A glutamine on one strand of EcpA, the common pilus major fimbrillin subunit from Vibrio, lay at the heart of this site, hydrogen-bonded to the backbone of a nanobody's CDR3 loop. All structures and binding effects described here were computed, and none was measured.

The target sequence was: MKLNTFFLMGATAITFASGAVNAADEASAEVIWSGLIGSSVPSTNLKITGEGGGEIASGTLFIEKDGKFTSTEVILEARDYDSALETTGDRQPLATWSYISAQVMMDGSMSYEADVAVTDQLSGTTFTQGNFNELQTGVVALTVKNEQPITDIAVQGEGQVSVQMTASYEDGL

The starting nanobody (VHH) was: QVQLQESGGGLVQAGGSLRLSCAVSGITVSLANMYWYRQAPGKQRELVAIIYPNGKTSYADSAKGRFTISRDNTKNTVYLQMDNLKPEDTAVYYCNAFYAIQHYWGQGTQVTVSS

In silico complex, binder last:
Amino acid sequence: MKLNTFFLMGATAITFASGAVNAADEASAEVIWSGLIGSSVPSTNLKITGEGGGEIASGTLFIEKDGKFTSTEVILEARDYDSALETTGDRQPLATWSYISAQVMMDGSMSYEADVAVTDQLSGTTFTQGNFNELQTGVVALTVKNEQPITDIAVQGEGQVSVQMTASYEDGL
Amino acid sequence: QVQLQESGGGLVQAGGSLRLSCAVSGITVSLANMYWYRQAPGKQRELVAIIYPNGKTSYADSAKGRFTISRDNTKNTVYLQMDNLKPEDTAVYYCNAFYAIQHYWGQGTQVTVSS
Repeated sequence: MKLNTFFLMGATAITFASGAVNAADEASAEVIWSGLIGSSVPSTNLKITGEGGGEIASGTLFIEKDGKFTSTEVILEARDYDSALETTGDRQPLATWSYISAQVMMDGSMSYEADVAVTDQLSGTTFTQGNFNELQTGVVALTVKNEQPITDIAVQGEGQVSVQMTASYEDGL
Repeated sequence: QVQLQESGGGLVQAGGSLRLSCAVSGITVSLANMYWYRQAPGKQRELVAIIYPNGKTSYADSAKGRFTISRDNTKNTVYLQMDNLKPEDTAVYYCNAFYAIQHYWGQGTQVTVSS
């Protein structure tokens, strides 16, 4: 049984499912490029996972001496989720993705000079930060890129990039 | 130590307005991503609004046109102006700061909208 705004079936009292008025059921994840494992916060009926429903993998940055960088891909999947049973189901191809924020750490300090581009390599979509529900798909392969020089980078410049994504599913009623 | 303290919640009639405040110490609000989240009873926490270091703002669909996030850098305080409130806006509202790849949460303030 799907729940959305018009049915207001609040999961038909089955769950805390948000027949939420507009955004409905939204899950979130933070993806980290730096060898740290990201995190995922499921909603009532949706979960963001790594590849194959698994743990979200960490990514790697390739940082140039001037602080420009590219990255490996990190696979995220939007999957059906039963919050009562804590079980992960199949990919949800109707989920919509939003790029919420990015933070860049260089040599242990925040960098505000980077202009992070978050791109899904499967669709070719480069997300606009804070533009909700920009891409509909069950799976993305995210990369991050910065083409802005960053001052004061150490010779072996160490970096971390954290990207916050959300995925939402509304059954269309 | 980083501390976020929300205030300004309360009981209001549908169609009314409230302004929430989040006083922050330990980090500078203009250097963090500042968020408002809310959690209604029995529901998952949801993102409401964001103000970025560069001053840009973003809103969830449920908040667009009715809510305004802002900040006062001299008071190190973030605000959520909520207009045309609906019973569906009833929730605990949480301030969150994201800085140096760490999230910091306030304790929340209750907003109750009666019909």

Numbering ran sequentially along each chain, without an antibody scheme. The central glutamine was target Q103, held by the backbone of binder residues F98, A100 and I101. Nearby, CDR1 reached target Y112, S101 and Q164, CDR2 met a patch including target I100, Q129 and G130, and framework L47 rested on target I100 and F132.

Each variant carried one mutation in the binder and was compared with the reference, the best design up to that point.

## Variant 1: I101R

Binder I101, in CDR3, lay against target M105, Q160 and S162, with its backbone bonded to Q103. Mutation to arginine was predicted to make the binder far less sticky toward the target. No reliable binding pose emerged, and isoleucine stayed. A long, charged side chain was probably hard to accommodate beside the methionine.

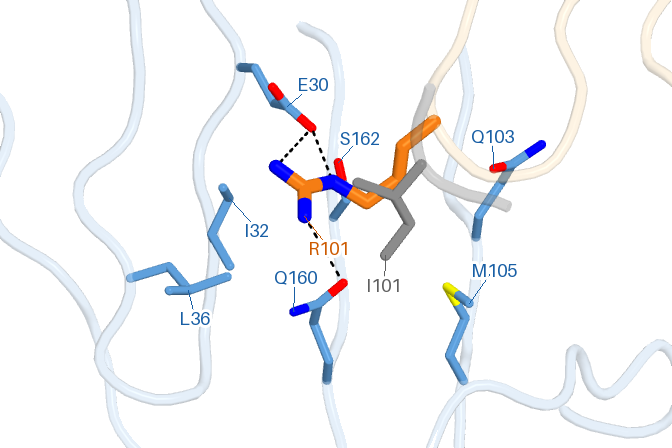
I101R is shown with the old side chain in gray, the new one in orange, and target residues including Q103, M105, Q160 and S162 in blue. The close-ups each come from a single predicted structure, whose polar contacts are dashed; the description keeps to bonds found in a majority of the models.

## Variant 2: N33I

Binder N33, in CDR1, only grazed target S101, A102 and Q103. With N33I, the binder was expected to bind about as before, so asparagine was kept. The pose moved, but isoleucine brushed the same residues just as lightly, apparently finding no useful nonpolar contact.

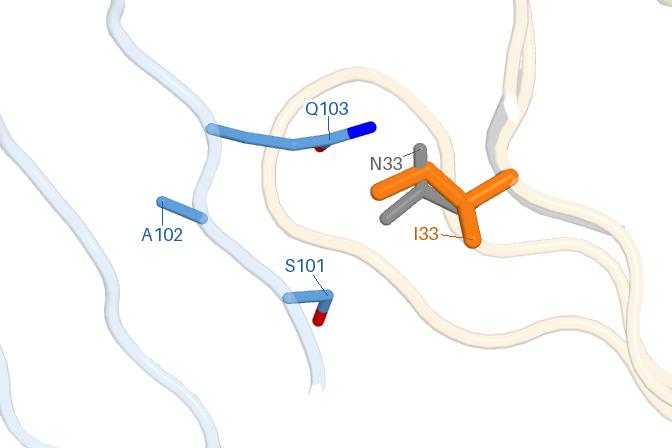
N33I is shown beside target S101, A102 and Q103.

## Variant 3: F98W

Binder F98, in CDR3, lay on target Q103 and bonded to it through the backbone. Against the reference, F98W won on predicted binding and was carried forward.

Tryptophan kept the backbone bond and spread over target S101, A102, Q103, S162 and Q164. As the pose adjusted, binder H103 gained a hydrogen bond to target Q164 and binder Y37 lost its own. The broad ring may have suited this surface of small and uncharged residues, though its effect could not be separated from the rearrangement.

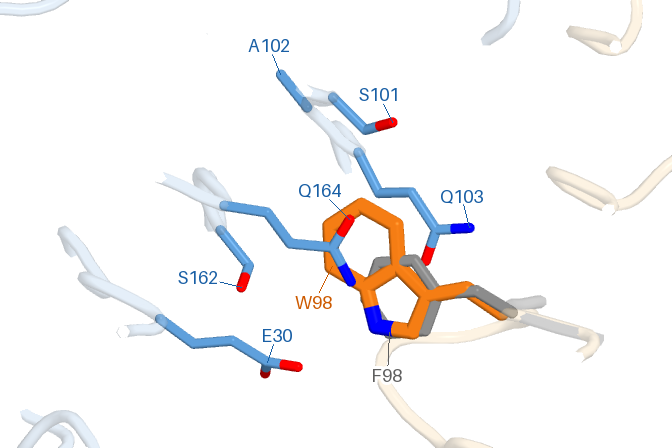
F98W is shown with target S101, A102, Q103, S162 and Q164.

## Variant 4: Y104Q

Binder Y104, at the end of CDR3, had no persistent contact with the target. The binder bearing Y104Q was predicted to stick about as well as the reference, which was retained. Glutamine made no lasting contact either, suggesting that this position lay outside the working interface.

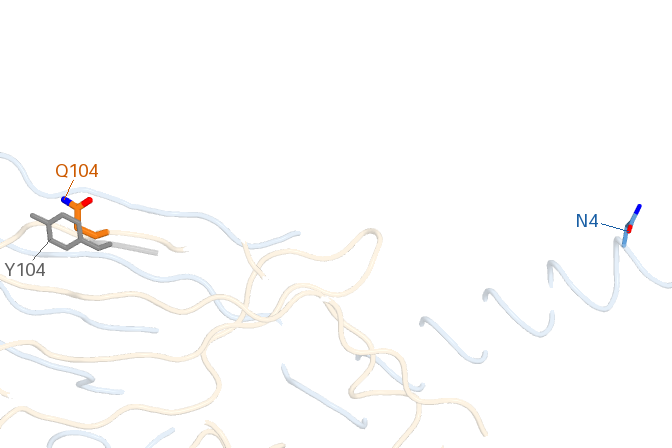
Y104Q is shown with target N4.

## Variant 5: W98L

The next mutation put leucine in place of binder W98, which covered target S101, A102, Q103, S162 and Q164. Relative to the reference, computed affinity was neither clearly raised nor lowered, and tryptophan stayed.

Leucine kept only the packing and backbone bond with target Q103. In the shifted pose, however, binder Y35 leaned on target Q164, and Y37 took back the hydrogen bond from binder H103. These neighbors may have compensated for the smaller side chain, so ring area alone did not explain the preferences at this position.

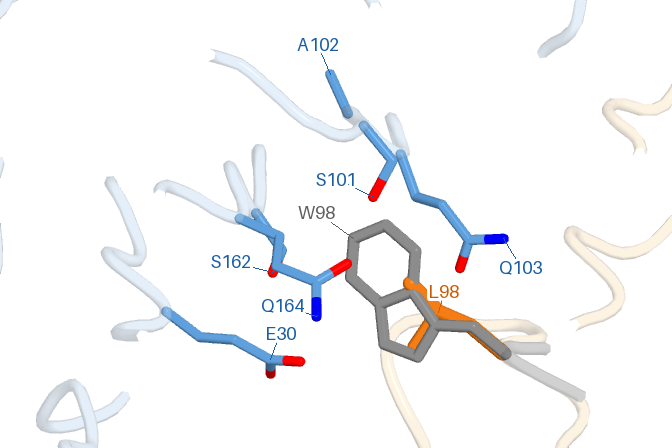
W98L is shown with target S101, A102, Q103, S162 and Q164.

## Variant 6: Y99F

Binder Y99, in CDR3, rested on target M110. Removing its hydroxyl through Y99F left the modelled binder about as sticky as before, and the reference stood. Phenylalanine still met M110 despite a change in pose, so the hydroxyl probably contributed little.

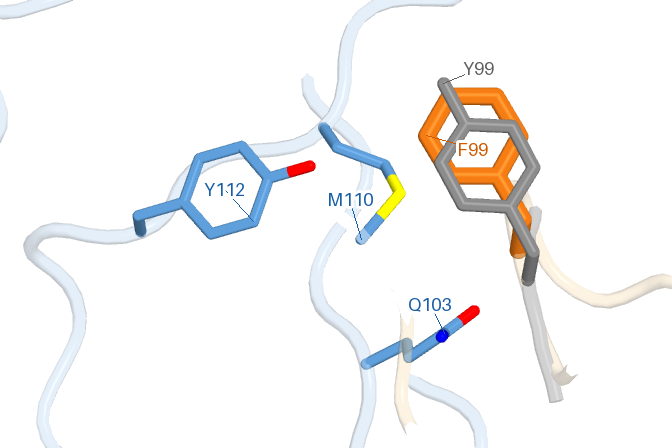
Y99F is shown near target Q103, M110 and Y112.

## Variant 7: H103F

Binder H103, in CDR3, touched target E30 and hydrogen-bonded to both E30 and Q164. With H103F, the binder was expected to hold the target much as before, and histidine was kept. Phenylalanine gave up those bonds and lay against Q164. Either the new packing offset the loss, or the bonds had been worth little, as is common where water competes for polar groups.

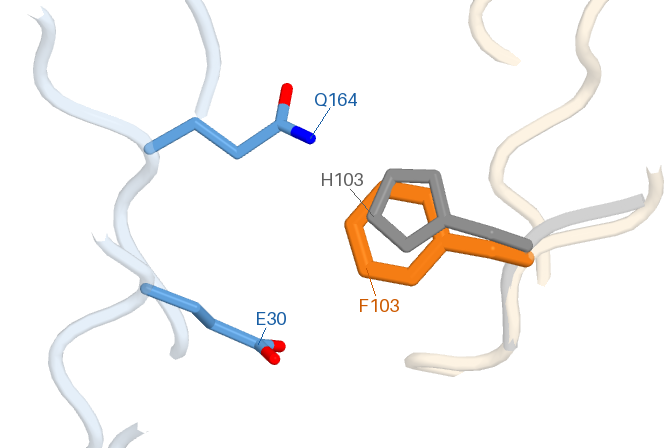
H103F is shown with target E30 and Q164.

## Variant 8: W98R

Binder W98, lying across target Q103 and its neighbors, was now changed to arginine. Against the reference, W98R lost heavily on predicted binding and was discarded. It gave no dependable pose. Since phenylalanine, tryptophan and leucine had all been accommodated, the likely problem was burying a positive charge, even with target E30 nearby.

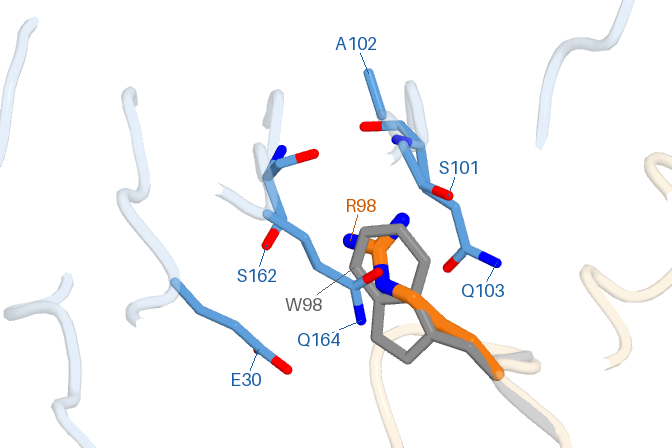
W98R is laid onto the reference pose, with target E30, S101, Q103, S162 and Q164.

## Variant 9: Y52F

Binder Y52, in CDR2, lay against target S101 and Q129 and hydrogen-bonded to the backbone of target I100. The binder bearing Y52F was predicted to stick less well than the reference, so tyrosine remained.

The ring kept its packing but lost the bond. The pose shifted, separating binder L47 from target I100, binder S58 from G130, and binder H103 from Q164, which binder Y35 now touched. The hydroxyl had probably helped to fix CDR2 in place.

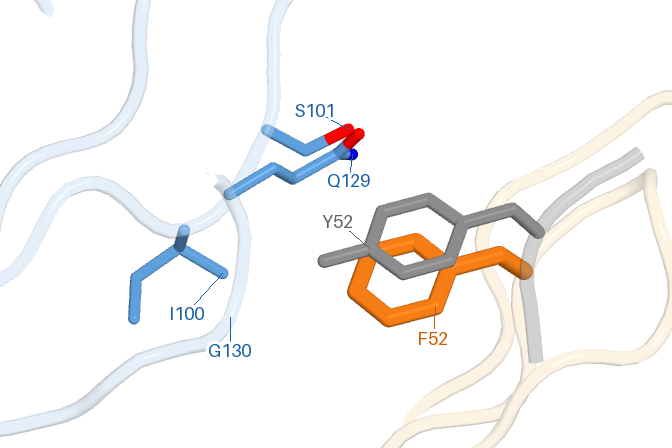
Y52F is shown with target I100, S101, Q129 and G130.

## Variant 10: I50Q

Binder I50, in CDR2, barely reached target I100 and S101 and was replaced by glutamine. Computed affinity fell relative to the reference, and the mutation was dropped.

Glutamine gained a hydrogen bond to the backbone of target I100, but the pose moved and binder N33 lost a bond it had by then formed with target S101. The new bond may not have repaid that disruption and the cost of taking an amide out of water.

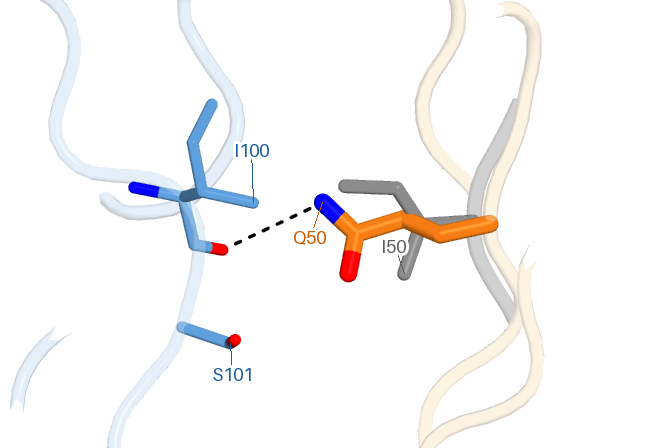
I50Q is shown beside target I100 and S101.

## Variant 11: I101F

In the reference, binder I101 touched target M105 and S162 and kept its backbone bond to Q103. I101F made the binder stickier in the predictions and became the new reference.

Phenylalanine preserved that bond and contacted target L36, Q103, M105, Q160, V161 and S162. It seemed to fill a partly hydrophobic recess more fully than isoleucine, without the charge that arginine had brought.

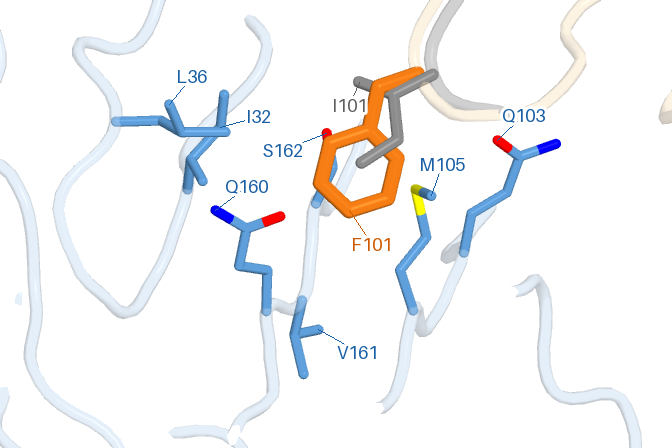
I101F is shown with target L36, Q103, M105, Q160, V161 and S162.

## Variant 12: P53L

Binder P53, in CDR2, sat against target Y112. With P53L, the binder was expected to bind far less avidly, and proline stayed.

Leucine still touched Y112, but the pose changed. Binder N33 lost a hydrogen bond to target Q103, binder Y35 lost one to target S101, and binder Y52 came away from S101. Proline's compact, rigid ring had probably allowed both loops to seat properly.

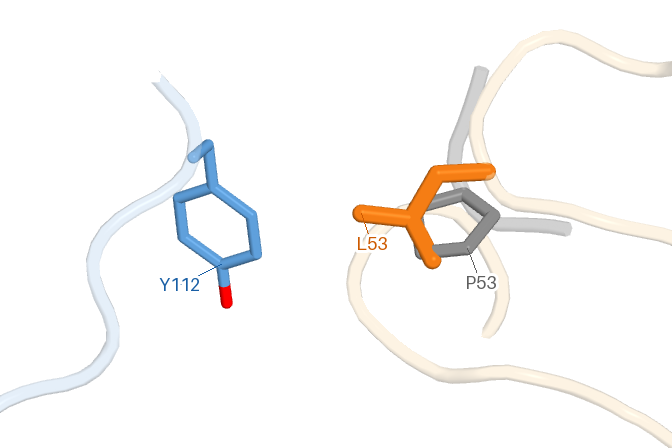
P53L is shown against target Y112.

## Variant 13: S58Q

Binder S58, in CDR2, lay against target G130. Compared with the reference, S58Q lost by a wide margin on predicted binding and was set aside.

Glutamine still met G130, but the shifted binder lost the bonds from N33 to target Q103 and from Y35 to target S101, along with the contact between L47 and target I100. Glycine permits a close approach, and the longer side chain may have wedged the surfaces apart.

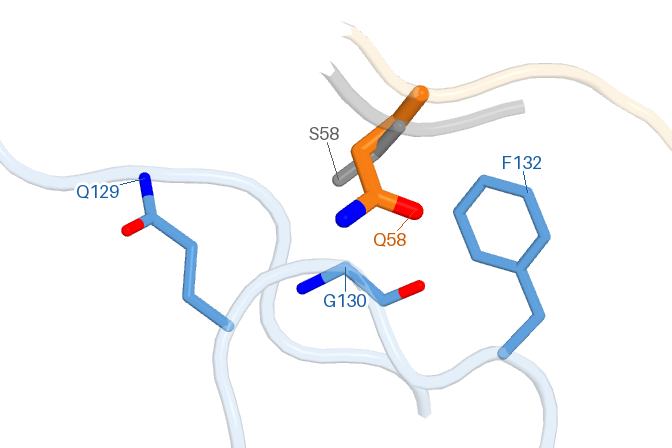
S58Q is shown with target Q129, G130 and F132.

## Variant 14: N33D

Binder N33 by now hydrogen-bonded to target S101 and Q103. The binder bearing N33D was predicted to stick better than the reference and replaced it.

Aspartate kept only the bond to S101, and in the adjusted pose binder Y35 lost its bond to that serine. A carboxylate is a strong acceptor for a serine hydroxyl, which may have helped, but the contacts alone did not explain the gain.

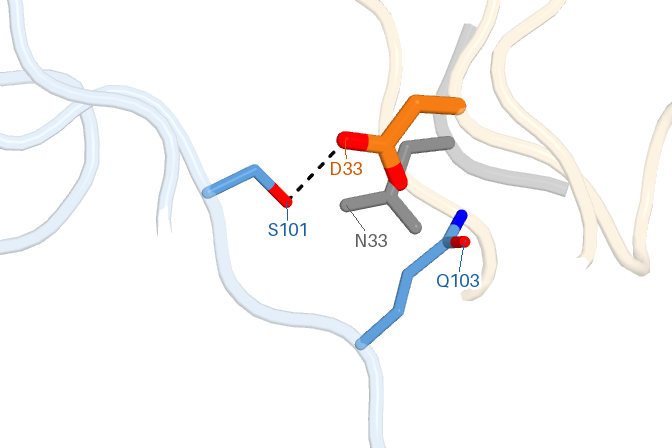
N33D is shown with target S101 and Q103.

## Variant 15: Y52E

Binder Y52, bonded to the backbone of target I100 and resting on S101 and Q129, was changed to glutamate. Predicted affinity was lower than that of the reference, and tyrosine was retained.

Glutamate touched only Q129. Binder S58 lost a hydrogen bond to the backbone of target G130, while binder F101 gained contact with target I32. Both replacements of Y52 had removed its bond to I100, strengthening the inference that this bond mattered.

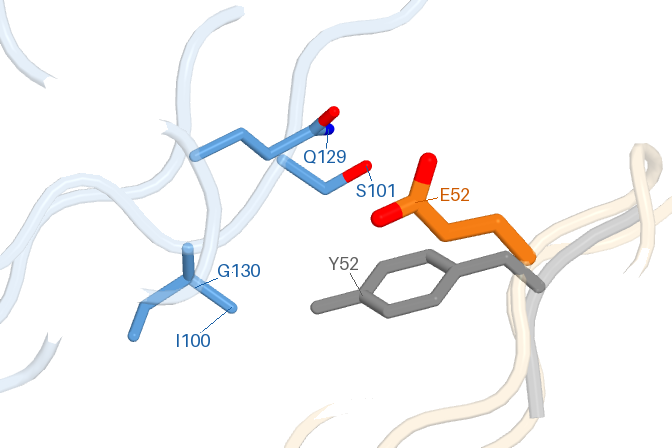
Y52E is shown with target I100, S101, Q129 and G130.

## Variant 16: Y99K

Binder Y99 still rested on target M110. Mutation to lysine left the binder essentially no more or less sticky in the predictions, so the reference was unchanged. Lysine also lay against M110, probably using its hydrocarbon stem while leaving the charge in water. An aromatic ring seemed unnecessary here.

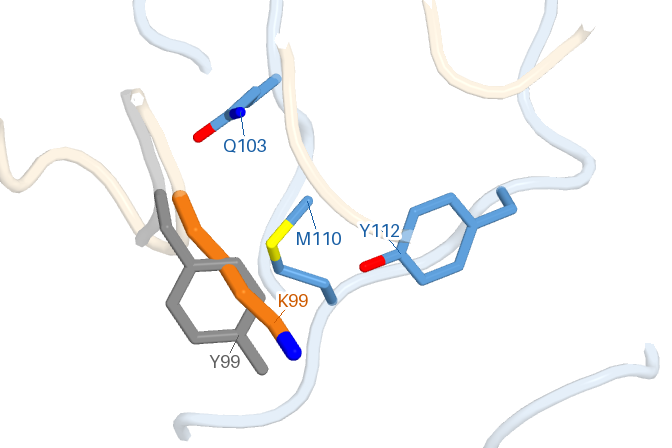
Y99K is shown near target Q103, M110 and Y112.

## Variant 17: F101Y

Binder F101 sat among target L36, Q103, M105, Q160, V161 and S162. With F101Y, the binder was expected to bind much less avidly, and phenylalanine was kept. No convincing pose was found. The added hydroxyl may have lacked room or a bonding partner, consistent with a recess that also disfavored arginine.

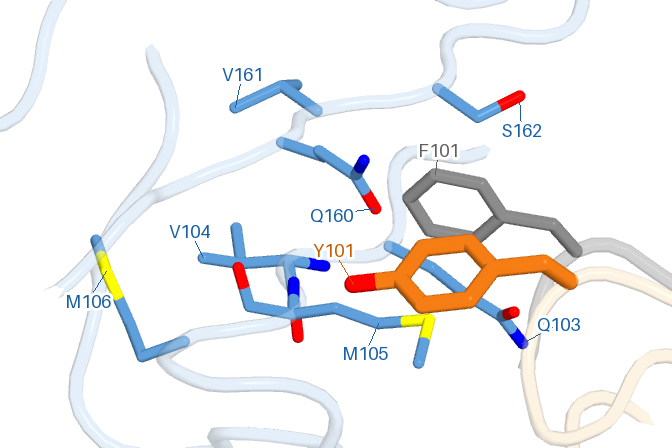
F101Y is laid onto the reference pose, with target Q103, M105, Q160, V161 and S162.

## What the predictions favored

The best design combined N33D, F98W and I101F. It was predicted to bind far better than the starting nanobody, with a confidently modelled interface.

Its sequence was: QVQLQESGGGLVQAGGSLRLSCAVSGITVSLADMYWYRQAPGKQRELVAIIYPNGKTSYADSAKGRFTISRDNTKNTVYLQMDNLKPEDTAVYYCNAWYAFQHYWGQGTQVTVSS

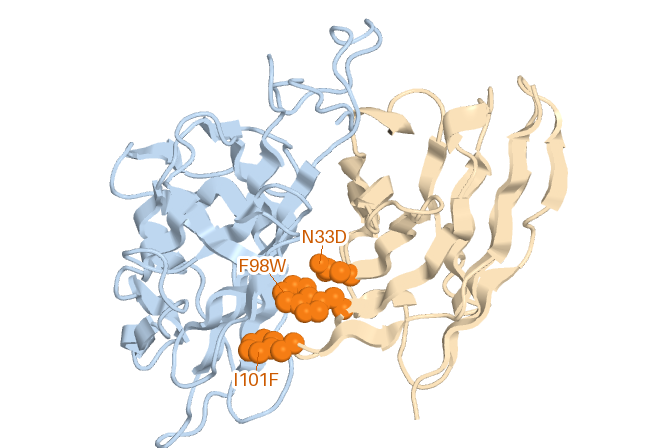
The final complex is shown with the target in pale blue, the binder in pale orange, and side chains differing from the start as orange spheres.

The predictions favored a CDR3 whose backbone gripped target Q103 through binder positions 98, 100 and 101, with hydrophobic side chains on either side. Position 98 suited tryptophan, with leucine about equal. Position 101 was more selective, favoring phenylalanine against target L36, M105 and V161. In CDR1, aspartate was preferred at position 33, facing target S101.

In CDR2, the predictions favored the original residues: nonpolar I50, Y52 with its bond to the backbone of target I100, compact P53 against target Y112, and small S58 beside target G130. Binder positions 99, 103 and 104 tolerated the changes tried. Binder L31, Y35, Q44 and L47 also contacted the target but were never varied.

The changes to avoid, according to these predictions, were arginine at binder position 98 or 101, tyrosine at 101, glutamine at 50, loss of the tyrosine at 52, and bulkier side chains at 53 or 58.